User: Here is the target, a putative transcription regulator from Clostridium, possibly just one domain of it: MFSLGVIIMAKLIENPKDMIFQSAKSIAKSKGIDKVNIRLVAKDCGIAVGTIYNYFPQKKDLIIAIIEDFWSGAFKEIRKHNAENKDFLAQVTSTYNCLSFYLSNFKENWIHQLSFLKADEKMAGRKKEDEYFENVYGIIVRAIENDPKISENIWDEEFTKEKFASFVFNNMLIMLRSDEKHIGFFIQCLKKILYSK
And here is the starting nanobody: EVQLVESGGGTVQPGGSLRLSCEVSGTLFDFNIIGWDRQAPGKQRELVATITSYGFTNYADSVKGRFAISRDKDKNTVYLEMNNLKPEDTAVYYCDVFQFDFASGRMSLSWGQGTQVTVSS

This is the structural model for those sequences.
Amino acid sequence: MFSLGVIIMAKLIENPKDMIFQSAKSIAKSKGIDKVNIRLVAKDCGIAVGTIYNYFPQKKDLIIAIIEDFWSGAFKEIRKHNAENKDFLAQVTSTYNCLSFYLSNFKENWIHQLSFLKADEKMAGRKKEDEYFENVYGIIVRAIENDPKISENIWDEEFTKEKFASFVFNNMLIMLRSDEKHIGFFIQCLKKILYSK
Amino acid sequence: EVQLVESGGGTVQPGGSLRLSCEVSGTLFDFNIIGWDRQAPGKQRELVATITSYGFTNYADSVKGRFAISRDKDKNTVYLEMNNLKPEDTAVYYCDVFQFDFASGRMSLSWGQGTQVTVSS
């Protein structure tokens, strides 16, 4: 449609911030996020470098914007799938697949960022791991509680939902760091734990 | 640490409008995504809308075109304008933040207490 092409071009001209951002995303996807720079984006957009600085004063601002957009997209897909499915193991699988897909676009940078989610005692004044990741583990615990196929009888003083959530989360991080494509074996292990007779 | 306080919920007729507000207190990391989730009775919590620190938005398909998220950095407040409300929009709405500190590597997801939205005749 001729008017569609004109409308798209007019929209980009009317929204310079979005035009700059889309150019930067395209460069990040094709060449890697470490290759994104203001001059290359300016050249790709056909605009002056000074125009980019009005919206992204430093290179890091553009990098952060790109990272935020990819995580926002990943969370959107994870939340959409999980909102319609009370099967905990299906949620683990879909979450892993979404994270693996989105992280593959920025492998070197995201892998380093994910390493800081482990229980690492290097930082002064750090709280205990369960306090440190409480909100994330709480989401996983809620997903366990919402799955009617998981018996309440399997939990006890030592085998708690919180410890299990930590186990699932930490193993997902390990598999993401190792570039594991499929989590089939892990899911089978969880099935045996959660649904054993 | 970040604290989130929601307001603006209430009861409206189908087709009505509401504006939710989320006041954010505390220090946000440079990497932050703020958004609105909702949870209807008997359903899991679902994402409604997000806005990045640079103003880029995402919406659930069920609310796209009807809801608009915005943020006012001067007031440190995030808004959800909800138009053409339907009975299926009835839920508790939670403001949340996902953030990451590149210096320490800390990641957190926090949310507030929620505000009730009810759409009924």
């Amino acid at each position: 449609m001729f008017s569609l092409g004109v409308i798209i071009m007019a929209k980009l001209i009317e929204n310079p911030k979005d035009m700059i951002f889309q150019s930067a995303k395209s460069i990040a996807k094709s060449k890697g996020i470490d290759k994104v720079n203001i001059r290359l984006v300016a050249k790709d957009c056909g605009i002056a470098v000074g125009t980019i600085y009005n919206y992204f004063p430093q290179k890091k601002d553009l990098i952060i914007a790109i990272i935020e957009d990819f995580w926002s997209g990943a969370f959107k897909e994870i939340r959409k799938h999980n909102a319609e499915n009370k099967d905990f193991l299906a949620q683990v699988t879909s979450t892993y697949n979404c994270l693996s897909f989105y992280l593959s676009n920025f492998k070197e940078n995201w892998i380093h960022q994910l390493s800081f989610l482990k229980a690492d005692e290097k930082m002064a004044g750090r709280k205990k791991e369960d306090e440190y990741f409480e909100n994330v583990y709480g989401i996983i615990v809620r997903a366990i509680e919402n799955d009617p196929k998981i018996s309440e009888n399997i939990w006890d003083e030592e085998f708690t939902k919180e410890k299990f959530a930590s186990f699932v989360f930490n193993n997902m991080l390990i598999m993401l760091r190792s570039d594991e494509k499929h989590i089939g074996f892990f899911i089978q292990c969880l099935k045996k734990i959660l649904y054993s007779k | 640490e970040v604290q989130l306080v929601e307001s603006g919920g209430g009861t409206v007729q189908p087709g009505g409008s509401l504006r939710l507000s989320c006041e954010v207190s505390g220090t946000l990391f440079d990497f932050n995504i703020i958004g609105w989730d909702r949870q209807a009775p008997g359903k899991q919590r679902e994402l409604v809308a997000t806005i990045t620190s640079y103003g880029f938005t995402n919406y659930a398909d069920s609310v796209k075109g009807r809801f608009a998220i915005s943020r006012d950095k001067d007031k440190n407040t995030v808004y959800l304008e909800m138009n053409n409300l339907k009975p299926e929009d009835t839920a508790v709405y939670y403001c949340d933040v996902f953030q990451f500190d590149f210096a320490s590597g800390r990641m957190s997801l926090s949310w507030g207490q929620g505000t009730q939205v009810t759409v009924s005749s």
Where does it sit?

Expert: On a mostly helical face. CDR1 and CDR2 gather around target Ile64, Glu68 and Trp71, while CDR3 reaches Phe75, Gln113 and Asn135. Numbering is sequential along each chain, not by an antibody scheme. Every structure, gain, loss and tie here is computed rather than measured.

User: With the starting design as the current lead, what does p.Phe102Met in CDR3 do?

Expert: It ranks lower. Phe102 rests against target Ile64, Ile67 and Gln113. The methionine design has no reliable pose, so the cause is unclear.

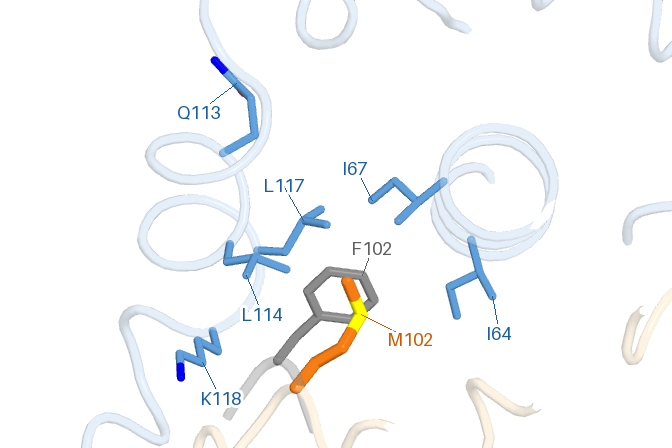
p.Phe102Met near target Ile64, Ile67 and Gln113, with the old side chain gray, the new one orange and target residues blue. Here and below, any dashes link polar atoms that lie close in one sampled model; the discussion ignores those that don't recur across predictions.

User: And p.Phe100Asn, in the same loop?

Expert: Predicted affinity is much lower. Phe100 lies against target Gln113, and the mutant cannot be placed with confidence. A small polar amide may be a poor substitute for nonpolar surface.

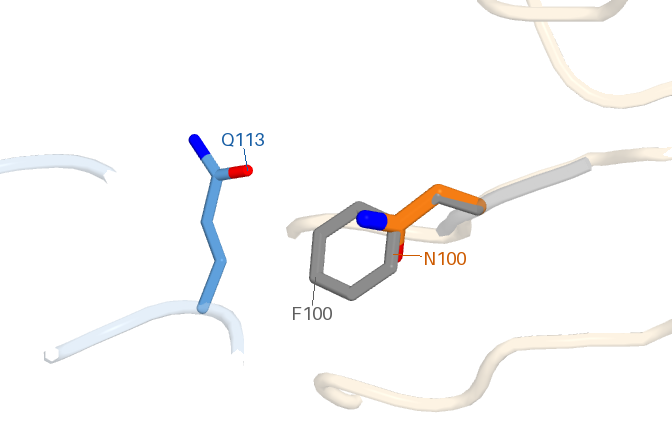
p.Phe100Asn laid onto the earlier pose, beside target Gln113.

User: What about p.Tyr54Lys in CDR2?

Expert: It comes out far behind in the prediction. Tyr54 nestles among target Phe56, Asp61, Ile64, Ala65 and Glu68, hydrogen-bonding to Asp61 and, through its backbone, Lys17. The lysine design's pose is uncertain. Despite the nearby acids, a positive charge apparently cannot replace the ring.

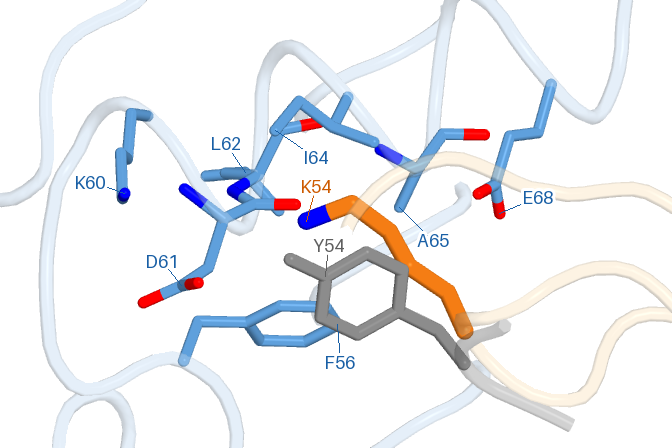
p.Tyr54Lys overlaid on the earlier pose, among target Phe56, Asp61, Ile64 and Glu68.

User: How does p.Phe31Trp in CDR1 fare?

Expert: Predicted binding is greatly reduced. Phe31 fits against target Ile64, Ile67, Glu68 and Trp71. No dependable pose emerges with tryptophan, whose larger ring may not fit there.

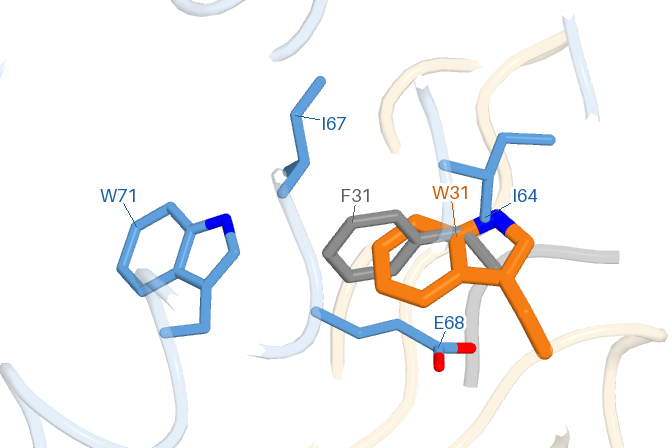
p.Phe31Trp with target Ile64, Ile67, Glu68 and Trp71.

User: What happens with p.Tyr54Asp?

Expert: This design ranks far lower, and its placement is unresolved. Aspartate would put negative charge near target Asp61 and Glu68. Since lysine also fares badly, losing tyrosine's packing and hydrogen bonding is the likelier common cause.

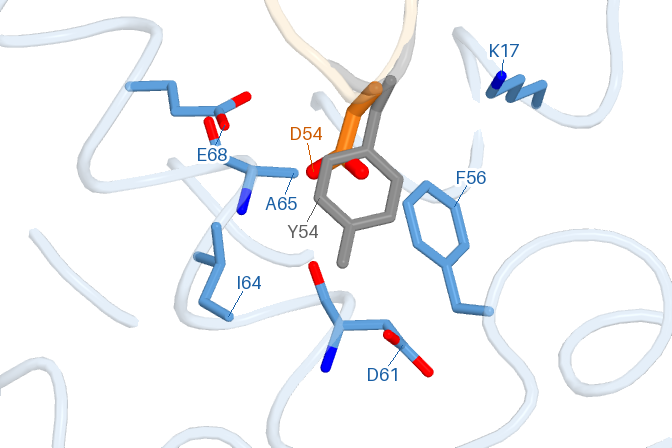
p.Tyr54Asp laid onto the earlier pose, near target Asp61, Ile64 and Glu68.

User: And p.Phe98Asp in CDR3?

Expert: Predicted affinity is far lower. Phe98 meets target Phe75, ring against ring. The mutant has no trustworthy pose, but a carboxylate would plausibly suit that aromatic surface poorly.

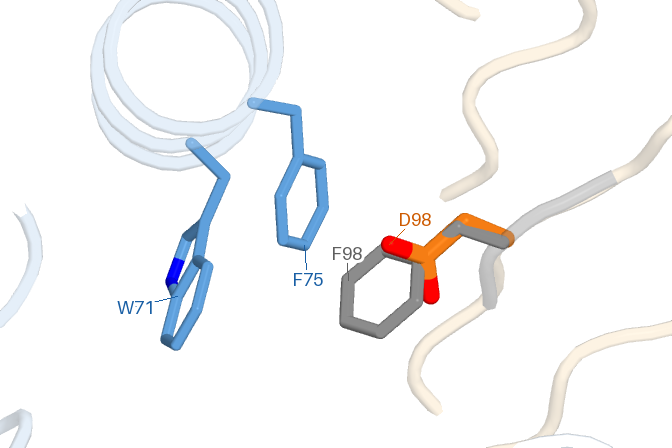
p.Phe98Asp overlaid on the earlier pose, by target Trp71 and Phe75.

User: What does p.Asp30Gly do in CDR1?

Expert: Predicted binding is sharply reduced. Asp30 forms a salt bridge with target Lys60, and the glycine design settles into no clear pose. Glycine removes the charge and may also loosen the loop.

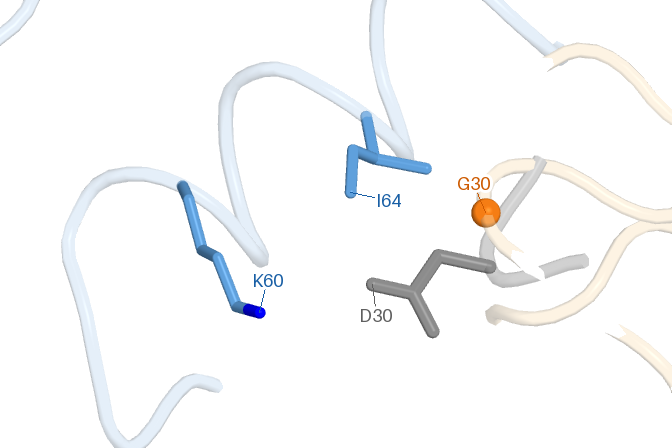
p.Asp30Gly laid onto the earlier pose, near target Lys60 and Ile64.

User: How about p.Phe100Leu?

Expert: It ranks higher and becomes the current lead. Where phenylalanine meets target Gln113, leucine lies against target Phe116, and nanobody Met107 gains a backbone-to-backbone hydrogen bond with target Tyr132. Taken with the asparagine result, this suggests the position needs nonpolar character but not a ring.

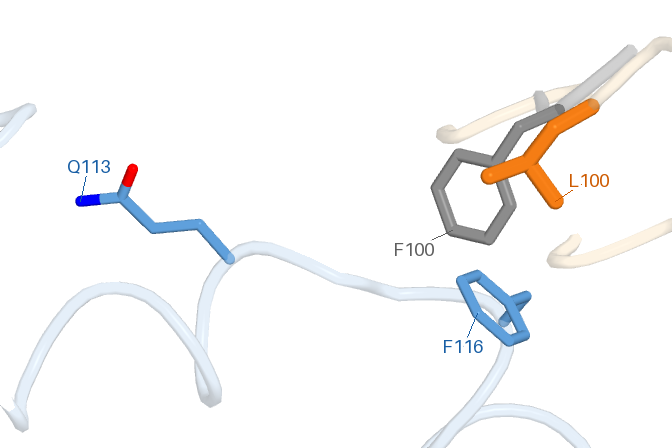
p.Phe100Leu with target Gln113 and Phe116.

User: On that background, what does p.Phe102Gly do?

Expert: It comes out behind in the prediction. Phe102 now only grazes target Ile64, Ile67, Gln113 and Ser115, and glycine just brushes Leu117. Further along, nanobody Leu109 loses its backbone hydrogen bond with target Glu134 and its contact with Val136, while nanobody Trp111 leaves target Asn135. The change seems to spread through CDR3.

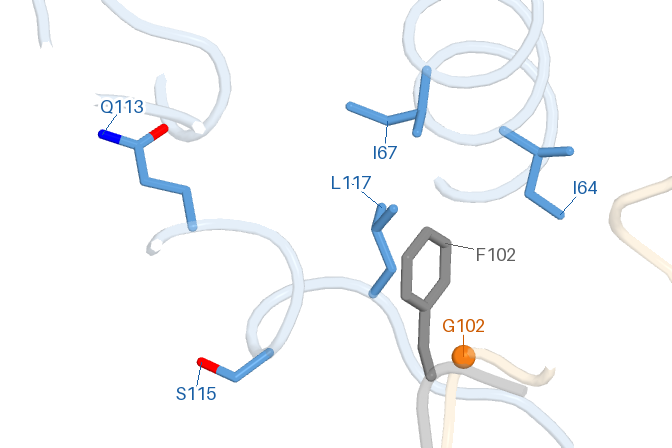
p.Phe102Gly with target Ile64, Ile67, Gln113, Ser115 and Leu117.

User: And p.Phe56Asp in CDR2?

Expert: Predicted affinity is much lower. The nanobody's Phe56 covers target Lys17, Phe21 and the target's own Phe56. The aspartate design cannot be positioned reliably. Any attraction to Lys17 presumably fails to make up for the lost aromatic packing.

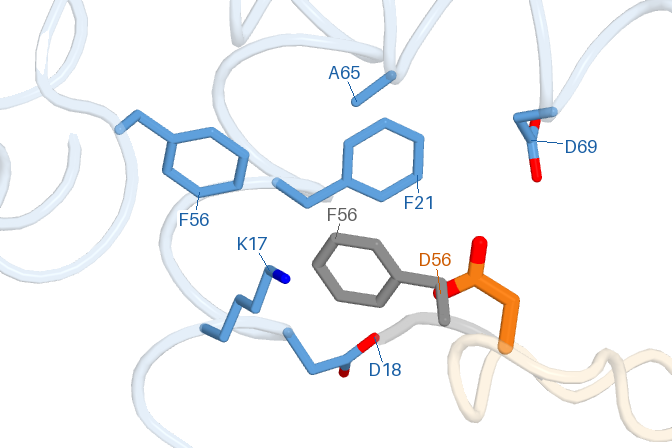
p.Phe56Asp with target Lys17, Phe21 and Phe56.

User: What about p.Phe98Leu?

Expert: It ranks far lower. In the current lead, Phe98 touches both target Trp71 and Phe75, whereas the leucine design's pose is uncertain. With aspartate also far behind, the ring's size and flat shape probably matter, beyond hydrophobicity alone.

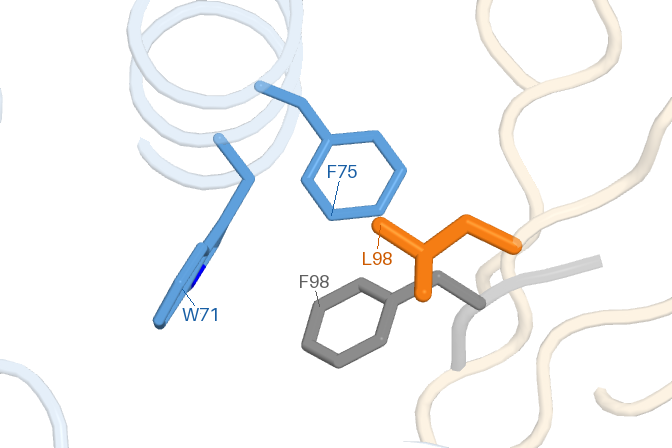
p.Phe98Leu beside target Trp71 and Phe75.

User: How does p.Phe102Arg fare?

Expert: Predicted binding is greatly reduced. Phe102 makes only light contact around target Ile64 and Ile67, yet arginine leaves no convincing pose. A long, charged side chain may be hard to accommodate by those nonpolar residues.

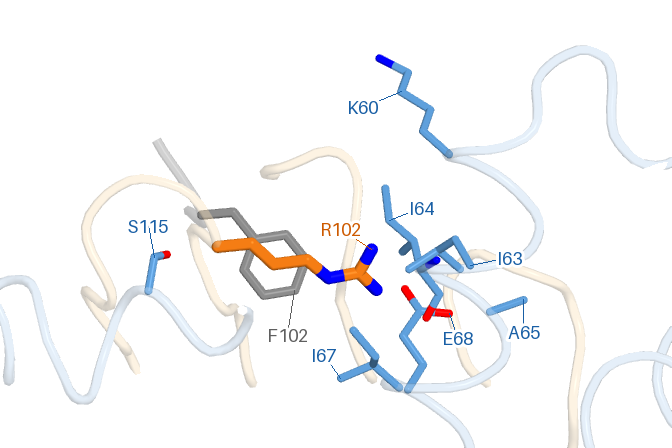
p.Phe102Arg overlaid on the earlier pose, near target Lys60, Ile64, Ile67 and Ser115.

User: What happens with p.Phe31Pro?

Expert: The design comes out far behind in the prediction. Proline keeps contact with target Glu68 but loses Ile64, Ile67 and Trp71, and the nanobody shifts. Its Phe29 and Ser108 pick up target Phe133, while its Gln44, Leu47 and Arg106 part from target Lys86, Arg79 and Tyr132, respectively. Together with tryptophan, this suggests a spot closely matched to phenylalanine.

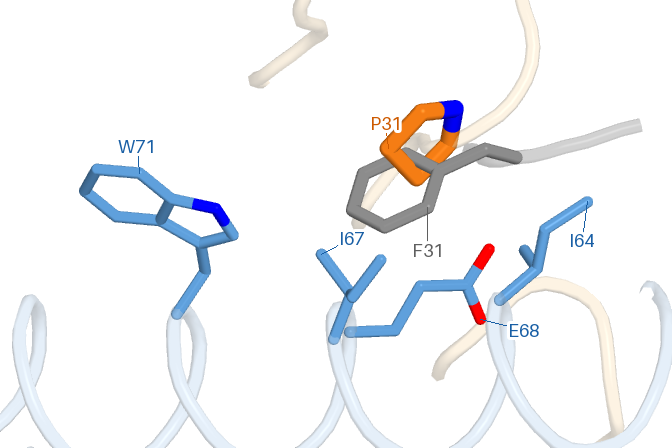
p.Phe31Pro with target Ile64, Ile67, Glu68 and Trp71.

User: And p.Ile33Arg in CDR1?

Expert: Predicted affinity is far lower. Ile33 tucks against target Glu68, Trp71 and Ser72, and no firm placement is found with arginine. Although Glu68 offers an opposite charge, the space probably suits something compact and nonpolar.

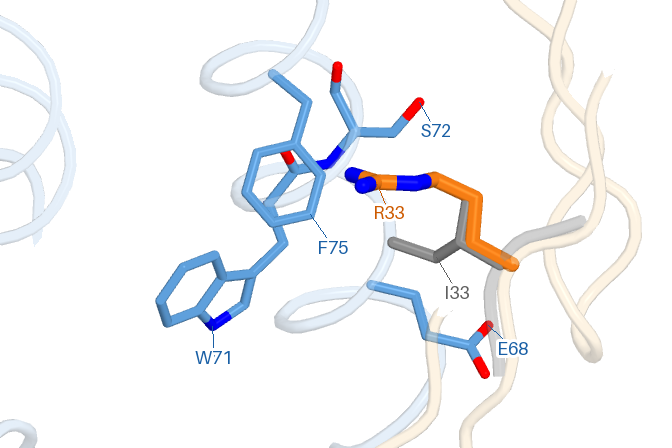
p.Ile33Arg laid onto the earlier pose, by target Glu68, Trp71 and Ser72.

User: What does p.Leu109Phe in CDR3 do?

Expert: Predicted binding is improved, and this design becomes the current lead. Like leucine, phenylalanine touches target Val136 and makes backbone hydrogen bonds with Glu134 and Asn135, but it also reaches Phe75 and Ile139. The larger ring seems to fill this hydrophobic patch better. Nanobody Phe102 also gains contact with target Leu117.

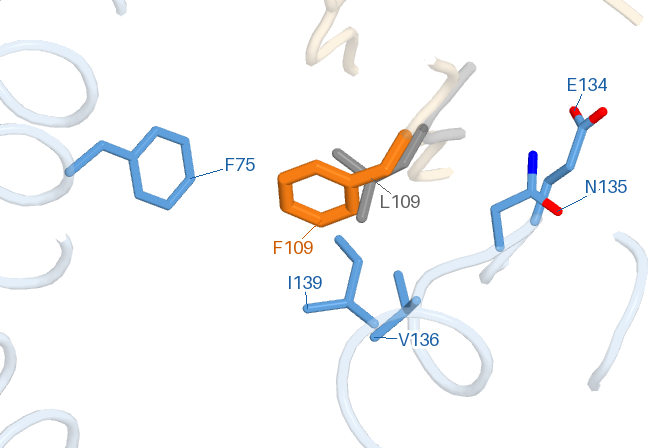
p.Leu109Phe with target Phe75, Glu134, Asn135, Val136 and Ile139.

User: What about p.Phe102Met on this background?

Expert: Here it comes out ahead in the prediction and becomes the current lead. Phenylalanine's packing against target Ile64, Ile67 and Leu117 gives way to a hydrogen bond from Met102's backbone to target Ser115, and nanobody Met107 gains contact with target Phe116. The same mutation ranks lower in the starting design, so its benefit appears to depend on Leu100, Phe109 or both, perhaps through the loop's shape.

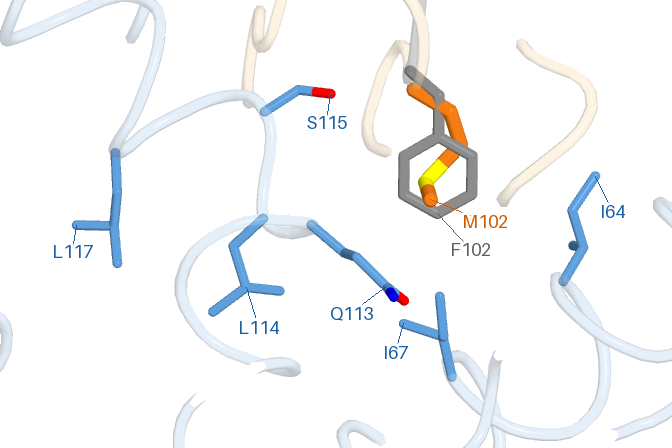
p.Phe102Met with target Ile64, Ile67, Ser115 and Leu117.

User: And p.Ser104Thr, also in CDR3?

Expert: Predicted binding is essentially unchanged, so the current lead stays. Serine and threonine both merely skim target Ser115, Ala119 and Tyr132, which seems to leave the extra methyl little to do.

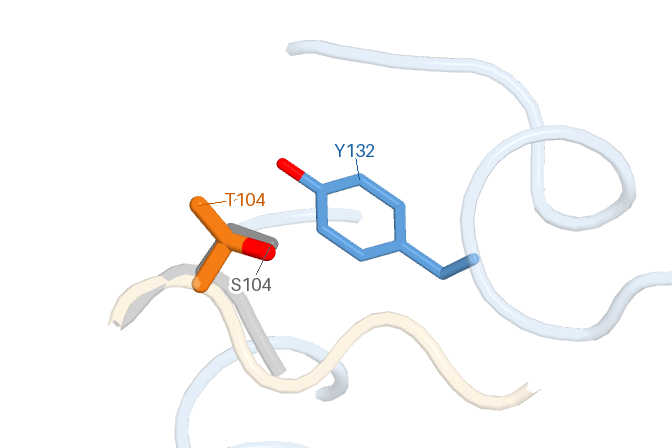
p.Ser104Thr beside target Tyr132.

User: Which design is best overall?

Expert: The one carrying p.Phe100Leu, p.Leu109Phe and p.Phe102Met. It ranks far higher than the start, and its interface is predicted with confidence.

Its sequence is: EVQLVESGGGTVQPGGSLRLSCEVSGTLFDFNIIGWDRQAPGKQRELVATITSYGFTNYADSVKGRFAISRDKDKNTVYLEMNNLKPEDTAVYYCDVFQLDMASGRMSFSWGQGTQVTVSS

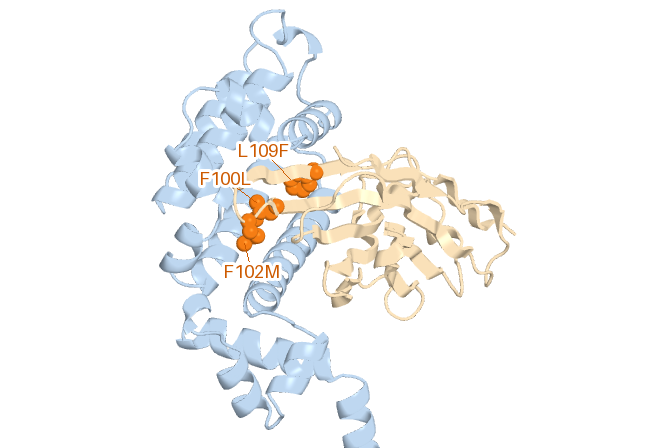
The final complex, with the target pale blue, the nanobody pale orange and the changed side chains as orange spheres.

User: So what does this target want from a binder?

Expert: The predictions favor aromatic side chains on its hydrophobic patches: nanobody Phe31 against target Ile64, Ile67 and Trp71, Phe56 against target Phe21, Phe98 against target Trp71 and Phe75, and Phe109 against target Phe75, Val136 and Ile139. Nanobody Tyr54 adds both a ring and a hydrogen bond to target Asp61, Ile33 provides compact packing, and Asp30 pairs with target Lys60.

In CDR3, they favor leucine at 100, although its direct contact does not persist in the final model, and methionine at 102 once Leu100 and Phe109 are present. Backbone hydrogen bonds to target Ser115, Tyr132, Glu134 and Asn135 appear to help seat this loop, while position 104 accepts serine or threonine.

They argue against charges at nanobody positions 33, 54, 56, 98 and 102, glycine at 30 or 102, and asparagine at 100. Even nonpolar swaps are disfavored when the shape seems mismatched, as with tryptophan or proline at 31 and leucine at 98.